Side-chain edits in a nanobody designed against Petrotoga mobilis acylphosphatase

This site on Petrotoga mobilis acylphosphatase poses a mixed chemical problem: a binder must cover aromatic side chains, pair with the backbone of glycine-containing loops and accommodate several arginines. All structures and binding effects described here are computed estimates that await experimental testing.

Target sequence: MVCKRWILYGRVQGVGLRHFLRVHGVRLQLEGYVRNLPDGSVEVVAQGEKEKVLKLKTIILQGNGFSRLEDVQEEDFPIGNYGSFHIEY

Starting nanobody: QVQLQESGGGLVQAGGSLRLSCAASGSTSSIYTTGWYRQAPGKEREFVAGIHWNGITFYADSVKGRFTISRDNDTVYLQMNSLKPEDTAVYYCAAVVLGRSLSERGQYYWGQGTQVTVSS

Modelled complex:
Amino acid sequence: MVCKRWILYGRVQGVGLRHFLRVHGVRLQLEGYVRNLPDGSVEVVAQGEKEKVLKLKTIILQGNGFSRLEDVQEEDFPIGNYGSFHIEY
Amino acid sequence: QVQLQESGGGLVQAGGSLRLSCAASGSTSSIYTTGWYRQAPGKEREFVAGIHWNGITFYADSVKGRFTISRDNDTVYLQMNSLKPEDTAVYYCAAVVLGRSLSERGQYYWGQGTQVTVSS
């Protein structure tokens, strides 16, 4: 079990990215969340099996087609009780 | 390589419904995502809804619960229910074919647009 945090920069808000990632996170049976940050970036926290977390990372890097990812910050994040993958407001 | 043709726009009273269609032709098997944008007079073009090649749909917050995007073969539909005057805009179909990596240079294709007018 691993937990990762990503901060996504670029055209990442207002393009349906949070909804796209929520569907994938749930399908991958991950815990965590995705939310918009005030600076225009998107935060993603995902916890689960290493292979599933790596799969979500691949999906993040590809985007939903309408997003444009310009930079990504990744860090290990504490194991915790995040609940099913969801959009956090 | 990809051509998009919208249809279904028109005039409707607030609370009403319309269904937009976007027919894709050309190299349609290479499309990663198809969706809808809209542009009201004097405003920037904004995202409305998208459907991914694997069938996942996603929406702008302003239309979630009222609009539904779907696909049948090479035609993408936008069902618009509970329409409001603020939904008045030219609606554009858009399709994206991904670039090499990180989606840096995805190719966008656009339709000509279809006018939706919602009267109060």

Numbering is sequential along each chain rather than by an antibody scheme. Edits are always to the binder, and each variant is built on and compared with the current lead, initially the starting nanobody.

At the outset, binder Thr33, Tyr37, Phe47, Phe58, Ala94, Val96 and Tyr108 surround Phe66 in a target loop. Binder CDR2 lies against the target helix bearing His19 and Phe20, and framework Asp61 forms a salt bridge with target Arg18.

1. With Leu102Phe, the binder is predicted to rank alongside the current lead. This CDR3 side chain exchanges packing against target Leu61 for packing against neighbouring Gln62. One contact replaces another, apparently with no net benefit, and the edit is not kept.

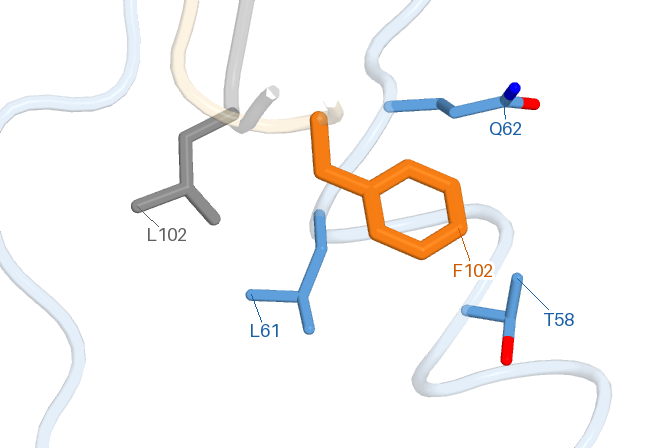
Leu102Phe beside target Thr58, Leu61 and Gln62, with the old side chain gray, the new one orange and target residues blue. These views use one predicted model apiece and draw its polar contacts as dashes; the text follows the consensus of the predictions, so the two can differ.

2. Together, Tyr32Arg, His52Thr and Leu102Phe are predicted to boost binding. In CDR1, Arg32 keeps the tyrosine's hydrogen bond to the backbone of target Gly63 but not its packing on Asn64 and Gly65. In CDR2, His52 rested against target Phe20, whereas Thr52 only grazes Phe20 and Asn64. Phe102 has no persistent partner, and binder Ile56 loses target Val23 and Arg27. These losses do not explain the gain, and no single edit can be credited. All three enter the new lead.

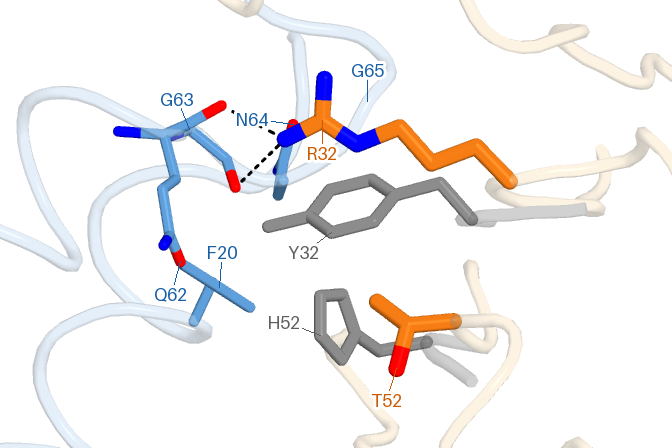
Tyr32Arg and His52Thr with target Phe20 and Gln62 to Gly65.

3. Given Thr33His, the binder is expected to bind the target far worse. Thr33 in CDR1 hydrogen-bonds to the backbone of target Asn64 while packing on Phe66. With histidine, the binder cannot be placed reliably, perhaps because the ring cannot reproduce the short reach of the threonine hydroxyl. Thr33 stays.

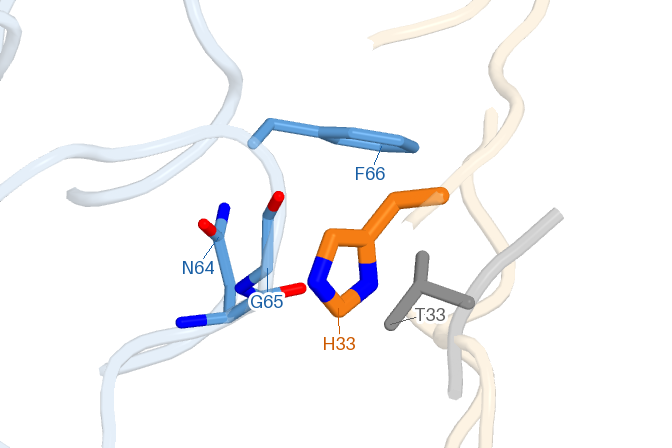
Thr33His with target Asn64, Gly65 and Phe66.

4. With Gly35Leu, Phe58Trp and Tyr108Pro, the binder is expected to rank far below the current lead. In the lead, Gly35 skims target Phe66, Phe58 packs against target Gly16, His19, Phe20, Asn64 and Phe66, and Tyr108 hydrogen-bonds to target Arg11 and the Phe66 backbone. The variant has no dependable binding geometry. Added bulk at 35 or 58 could crowd the interface, and proline lacks tyrosine's ring and hydroxyl, but these effects cannot be separated. None is kept.

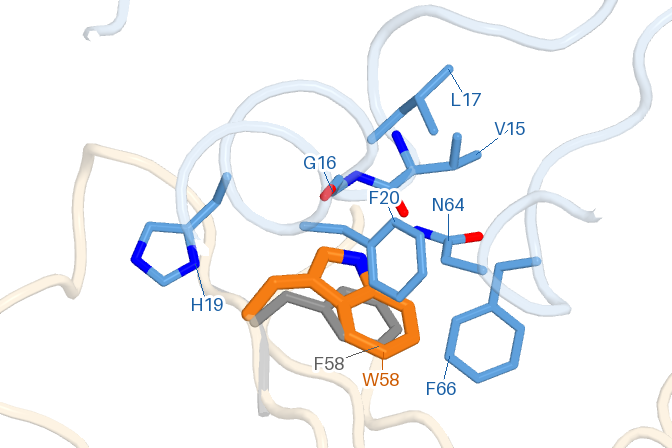
Phe58Trp, laid onto the earlier design's pose, with target Val15 to Leu17, His19, Phe20, Asn64 and Phe66.

5. In the model, Val96Leu severely compromises binding. Val96 in CDR3 sits against target Gly65 and Phe66, and the leucine variant yields no trustworthy complex. Leucine is also hydrophobic but reaches farther, which suggests that space here is tight. Val96 stays.

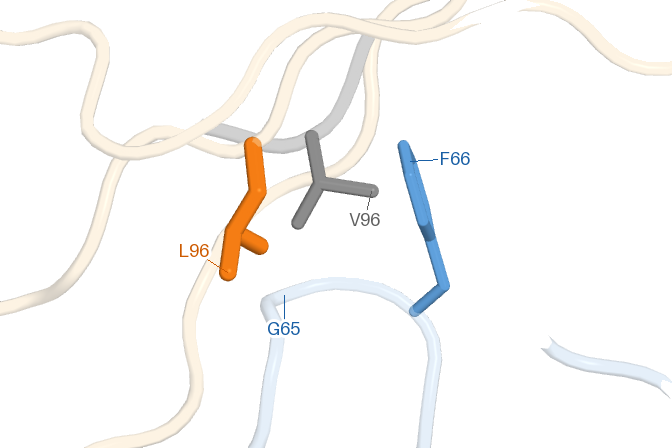
Val96Leu with target Gly65 and Phe66.

6. Given Arg105Glu, the binder is predicted to bind better. Arg105 in CDR3 lies against target Arg68, bringing two positive charges together. Glutamate keeps that packing and forms salt bridges with target Arg11 and Arg68, while binder Phe102 picks up target Leu61. Turning repulsion into attraction plausibly explains the gain, and this variant becomes the lead.

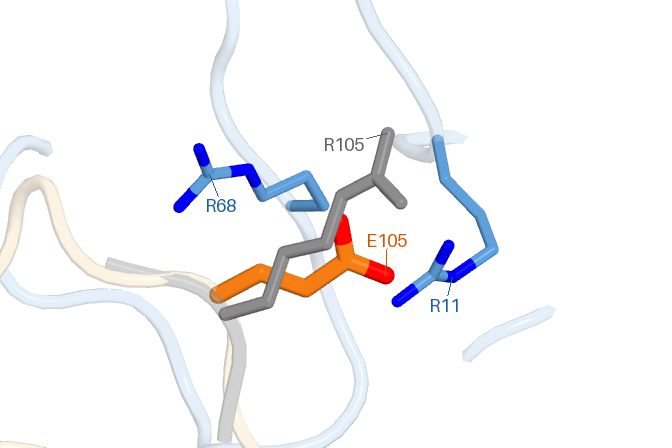
Arg105Glu with target Arg11 and Arg68.

7. With Arg32Tyr and Thr33Ala, the modelled binder ranks far below the current lead. Arg32 by now hydrogen-bonds to the backbones of target Gln62 and Gly63; tyrosine keeps only the Gly63 bond but adds packing along the loop. Ala33 still touches target Phe66 but cannot bond to Asn64, and binder Phe47 also loses Phe66. A new salt bridge from binder Asp61 to target Arg22 evidently does not compensate. The missing hydroxyl at 33 is a plausible cause, though it is not isolated. Both edits are dropped.

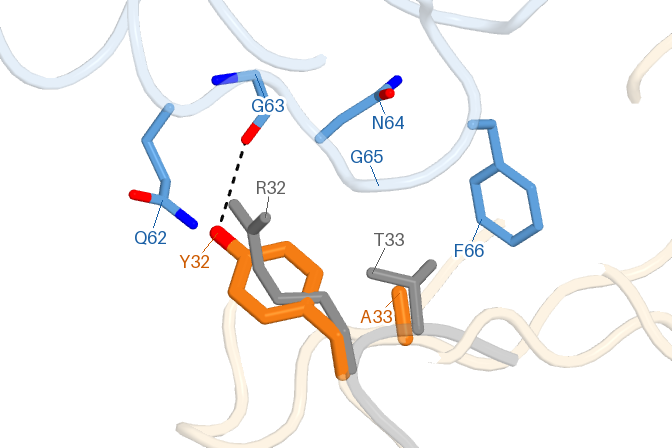
Arg32Tyr and Thr33Ala with target Gln62 to Phe66.

8. Thr33Val with Ser103Gly appears, by computation, to weaken binding. Valine has nearly threonine's shape and packs on target Gly65 and Phe66, but forms no hydrogen bond to Asn64. In CDR3, the backbone bond from Ser103 to target Arg68 disappears with glycine, and binder Ala94 loses target Phe66. Either edit could account for the decline, and neither is kept.

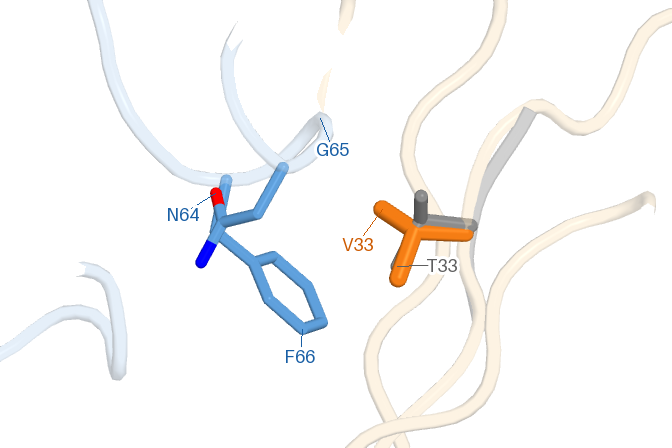
Thr33Val with target Asn64, Gly65 and Phe66.

9. Given Ala94Val, the binder is expected to bind better. Both residues, at the base of CDR3, pack against target Phe66, and valine's two additional carbons probably fill the space beside the ring more completely. Binder Lys64 also gains contact with target His19. Val94 joins the lead.

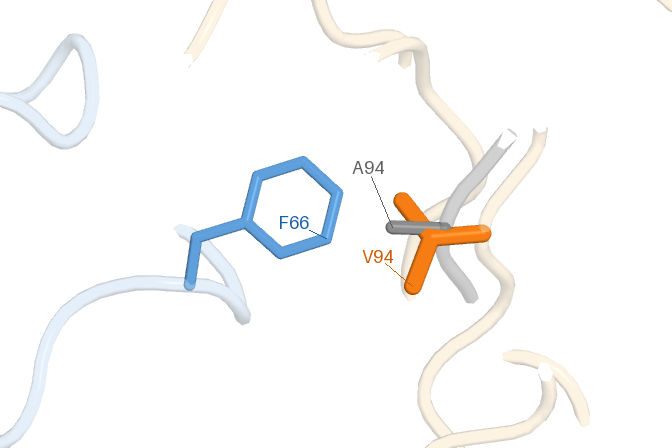
Ala94Val with target Phe66.

10. With Thr33Leu, the binder is predicted to rank far below the current lead. No credible bound arrangement emerges. Leucine could offer hydrophobic surface to target Phe66, but it is larger than threonine and has no hydroxyl for the Asn64 backbone. The lead is unchanged.

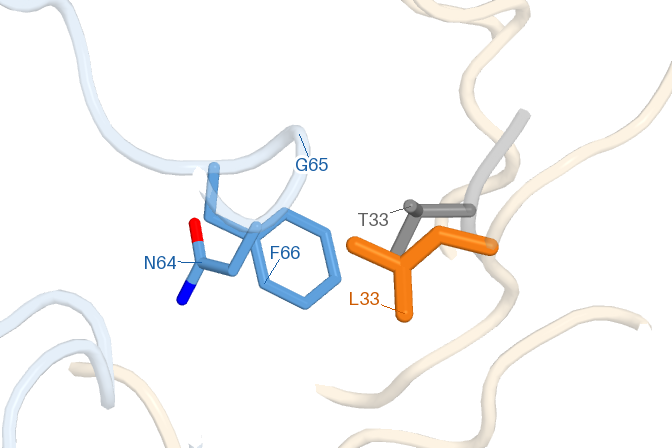
Thr33Leu with target Asn64, Gly65 and Phe66.

11. Thr52His with Val94Tyr is predicted to compromise binding heavily. In the lead, Thr52 contacts target Phe20 and Val94 contacts target Phe66; the variant's placement is uncertain. Because the starting design accommodates His52, overfilling by Tyr94 is the likelier cause, although it is not tested alone. Both edits are discarded.

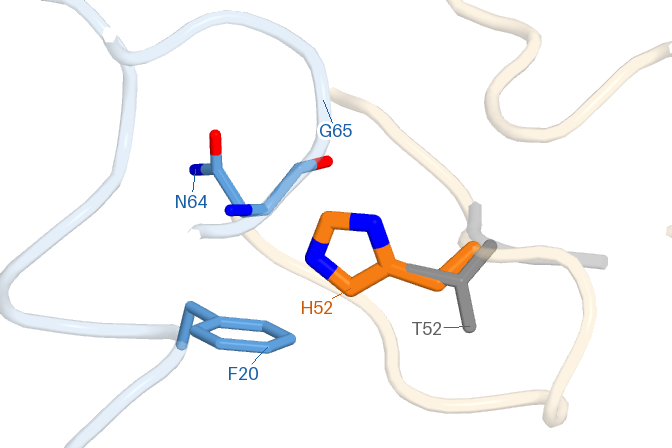
Thr52His, laid onto the earlier design's pose, with target Phe20, Asn64 and Gly65.

12. Given Thr33Pro, the binder is predicted to bind far worse. The model again settles on no reliable complex. Proline removes the hydroxyl that reaches target Asn64 and may also distort the binder backbone beside target Phe66. Thr33 is retained.

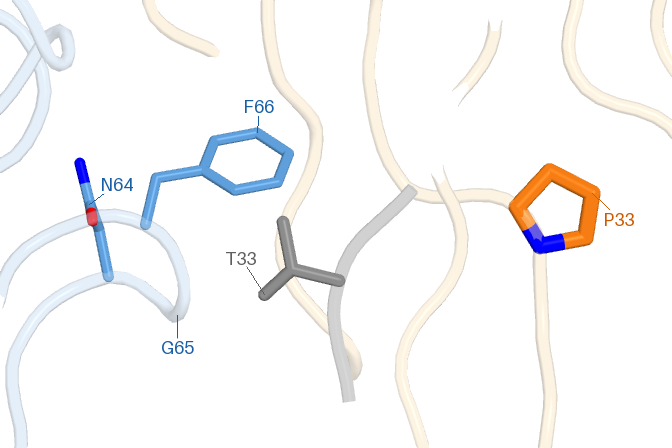
Thr33Pro, laid onto the earlier design's pose, with target Asn64, Gly65 and Phe66.

13. With Tyr59His, the binder is expected to rank below the current lead. Tyr59 in CDR2 only brushes target Gly16 and His19, whereas His59 bonds to His19 through its own backbone. However, binder Asp61 loses its salt bridge with target Arg18, and binder Lys64 shifts from target His19 to the like-charged Arg22. These indirect changes may outweigh the new bond, and the edit is not kept.

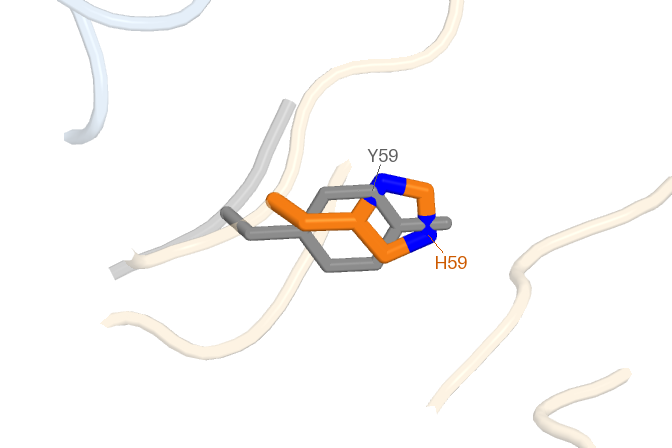
Tyr59His, with no target residue close enough to be drawn.

14. In the calculation, Tyr59Asn with Leu98Phe appears to boost binding. Asn59 has only marginal contact with target His19, and CDR3 position 98 has no lasting target contact before or after. Elsewhere, binder Phe102 gains target Gln62, binder Tyr108 bonds to the target Gly65 backbone, and binder Lys64 no longer sits near target Arg22. The benefit may therefore be indirect and cannot be assigned to either edit. Both enter the lead.

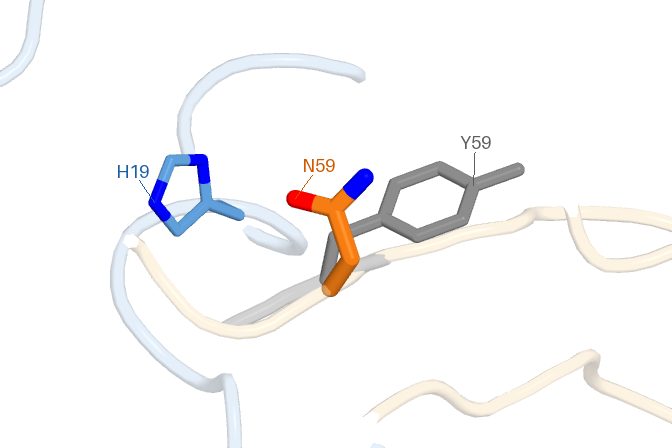
Tyr59Asn with target His19.

15. Given Thr33Ala, Thr52Phe and Asn59Tyr, the binder is expected to bind far worse. Its position on the target cannot be resolved with confidence. Alanine removes the hydroxyl that bonds to target Asn64, phenylalanine adds bulk near target Phe20, and tyrosine reverses an earlier edit near target His19. The result fits the other substitutions at 33 without isolating a cause. None is kept.

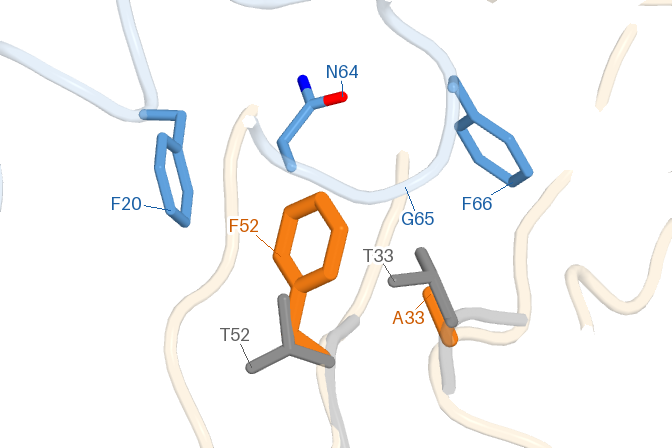
Thr33Ala and Thr52Phe, laid onto the earlier design's pose, with target Phe20 and Asn64 to Phe66.

16. With Thr52Asn, the modelled binder ranks below the current lead. Threonine lightly touches target Phe20 and Asn64, while asparagine reaches only Phe20, and binder Glu105 regains a salt bridge with target Arg68. These small changes do not clearly explain the decline. Thr52 stays.

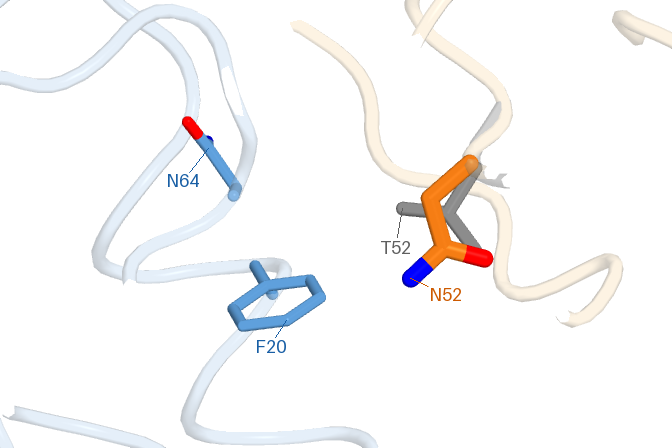
Thr52Asn with target Phe20 and Asn64.

The best design overall is variant 14, which carries Tyr32Arg, His52Thr, Tyr59Asn, Ala94Val, Leu98Phe, Leu102Phe and Arg105Glu. It is predicted to bind far better than the starting nanobody, with a confidently modelled interface.

Final sequence: QVQLQESGGGLVQAGGSLRLSCAASGSTSSIRTTGWYRQAPGKEREFVAGITWNGITFNADSVKGRFTISRDNDTVYLQMNSLKPEDTAVYYCVAVVFGRSFSEEGQYYWGQGTQVTVSS

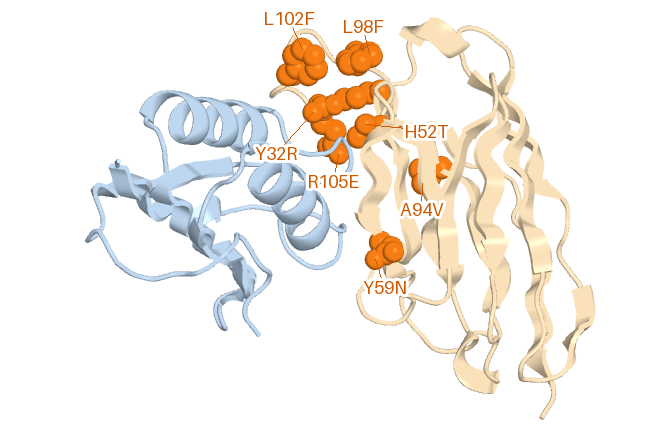
The final complex, with the target pale blue, the binder pale orange and side chains that differ from the start as orange spheres.

For this target, the predictions favor a close-fitting hydrophobic cradle around its Phe66, built from binder Tyr37, Phe47, Phe58, Tyr108 and valines at 94 and 96. Binder Ile56 and Phe58 cover the helix around target Phe20. The backbone of target Gln62 to Gly65 takes hydrogen bonds from binder Arg32, Thr33 and Tyr108. Threonine appears especially important at 33, since every variant replacing it fares worse. Acidic side chains suit the target's arginines, with binder Glu105 paired to Arg11 and Asp61 to Arg18. Threonine is preferred to asparagine at 52, while the individual contributions of Arg32, Asn59, Phe98 and Phe102 remain unresolved. The predictions argue against positive charge at 105, histidine at 59, loss of the hydroxyl at 33, and side chains larger than valine at 96 and probably at 94.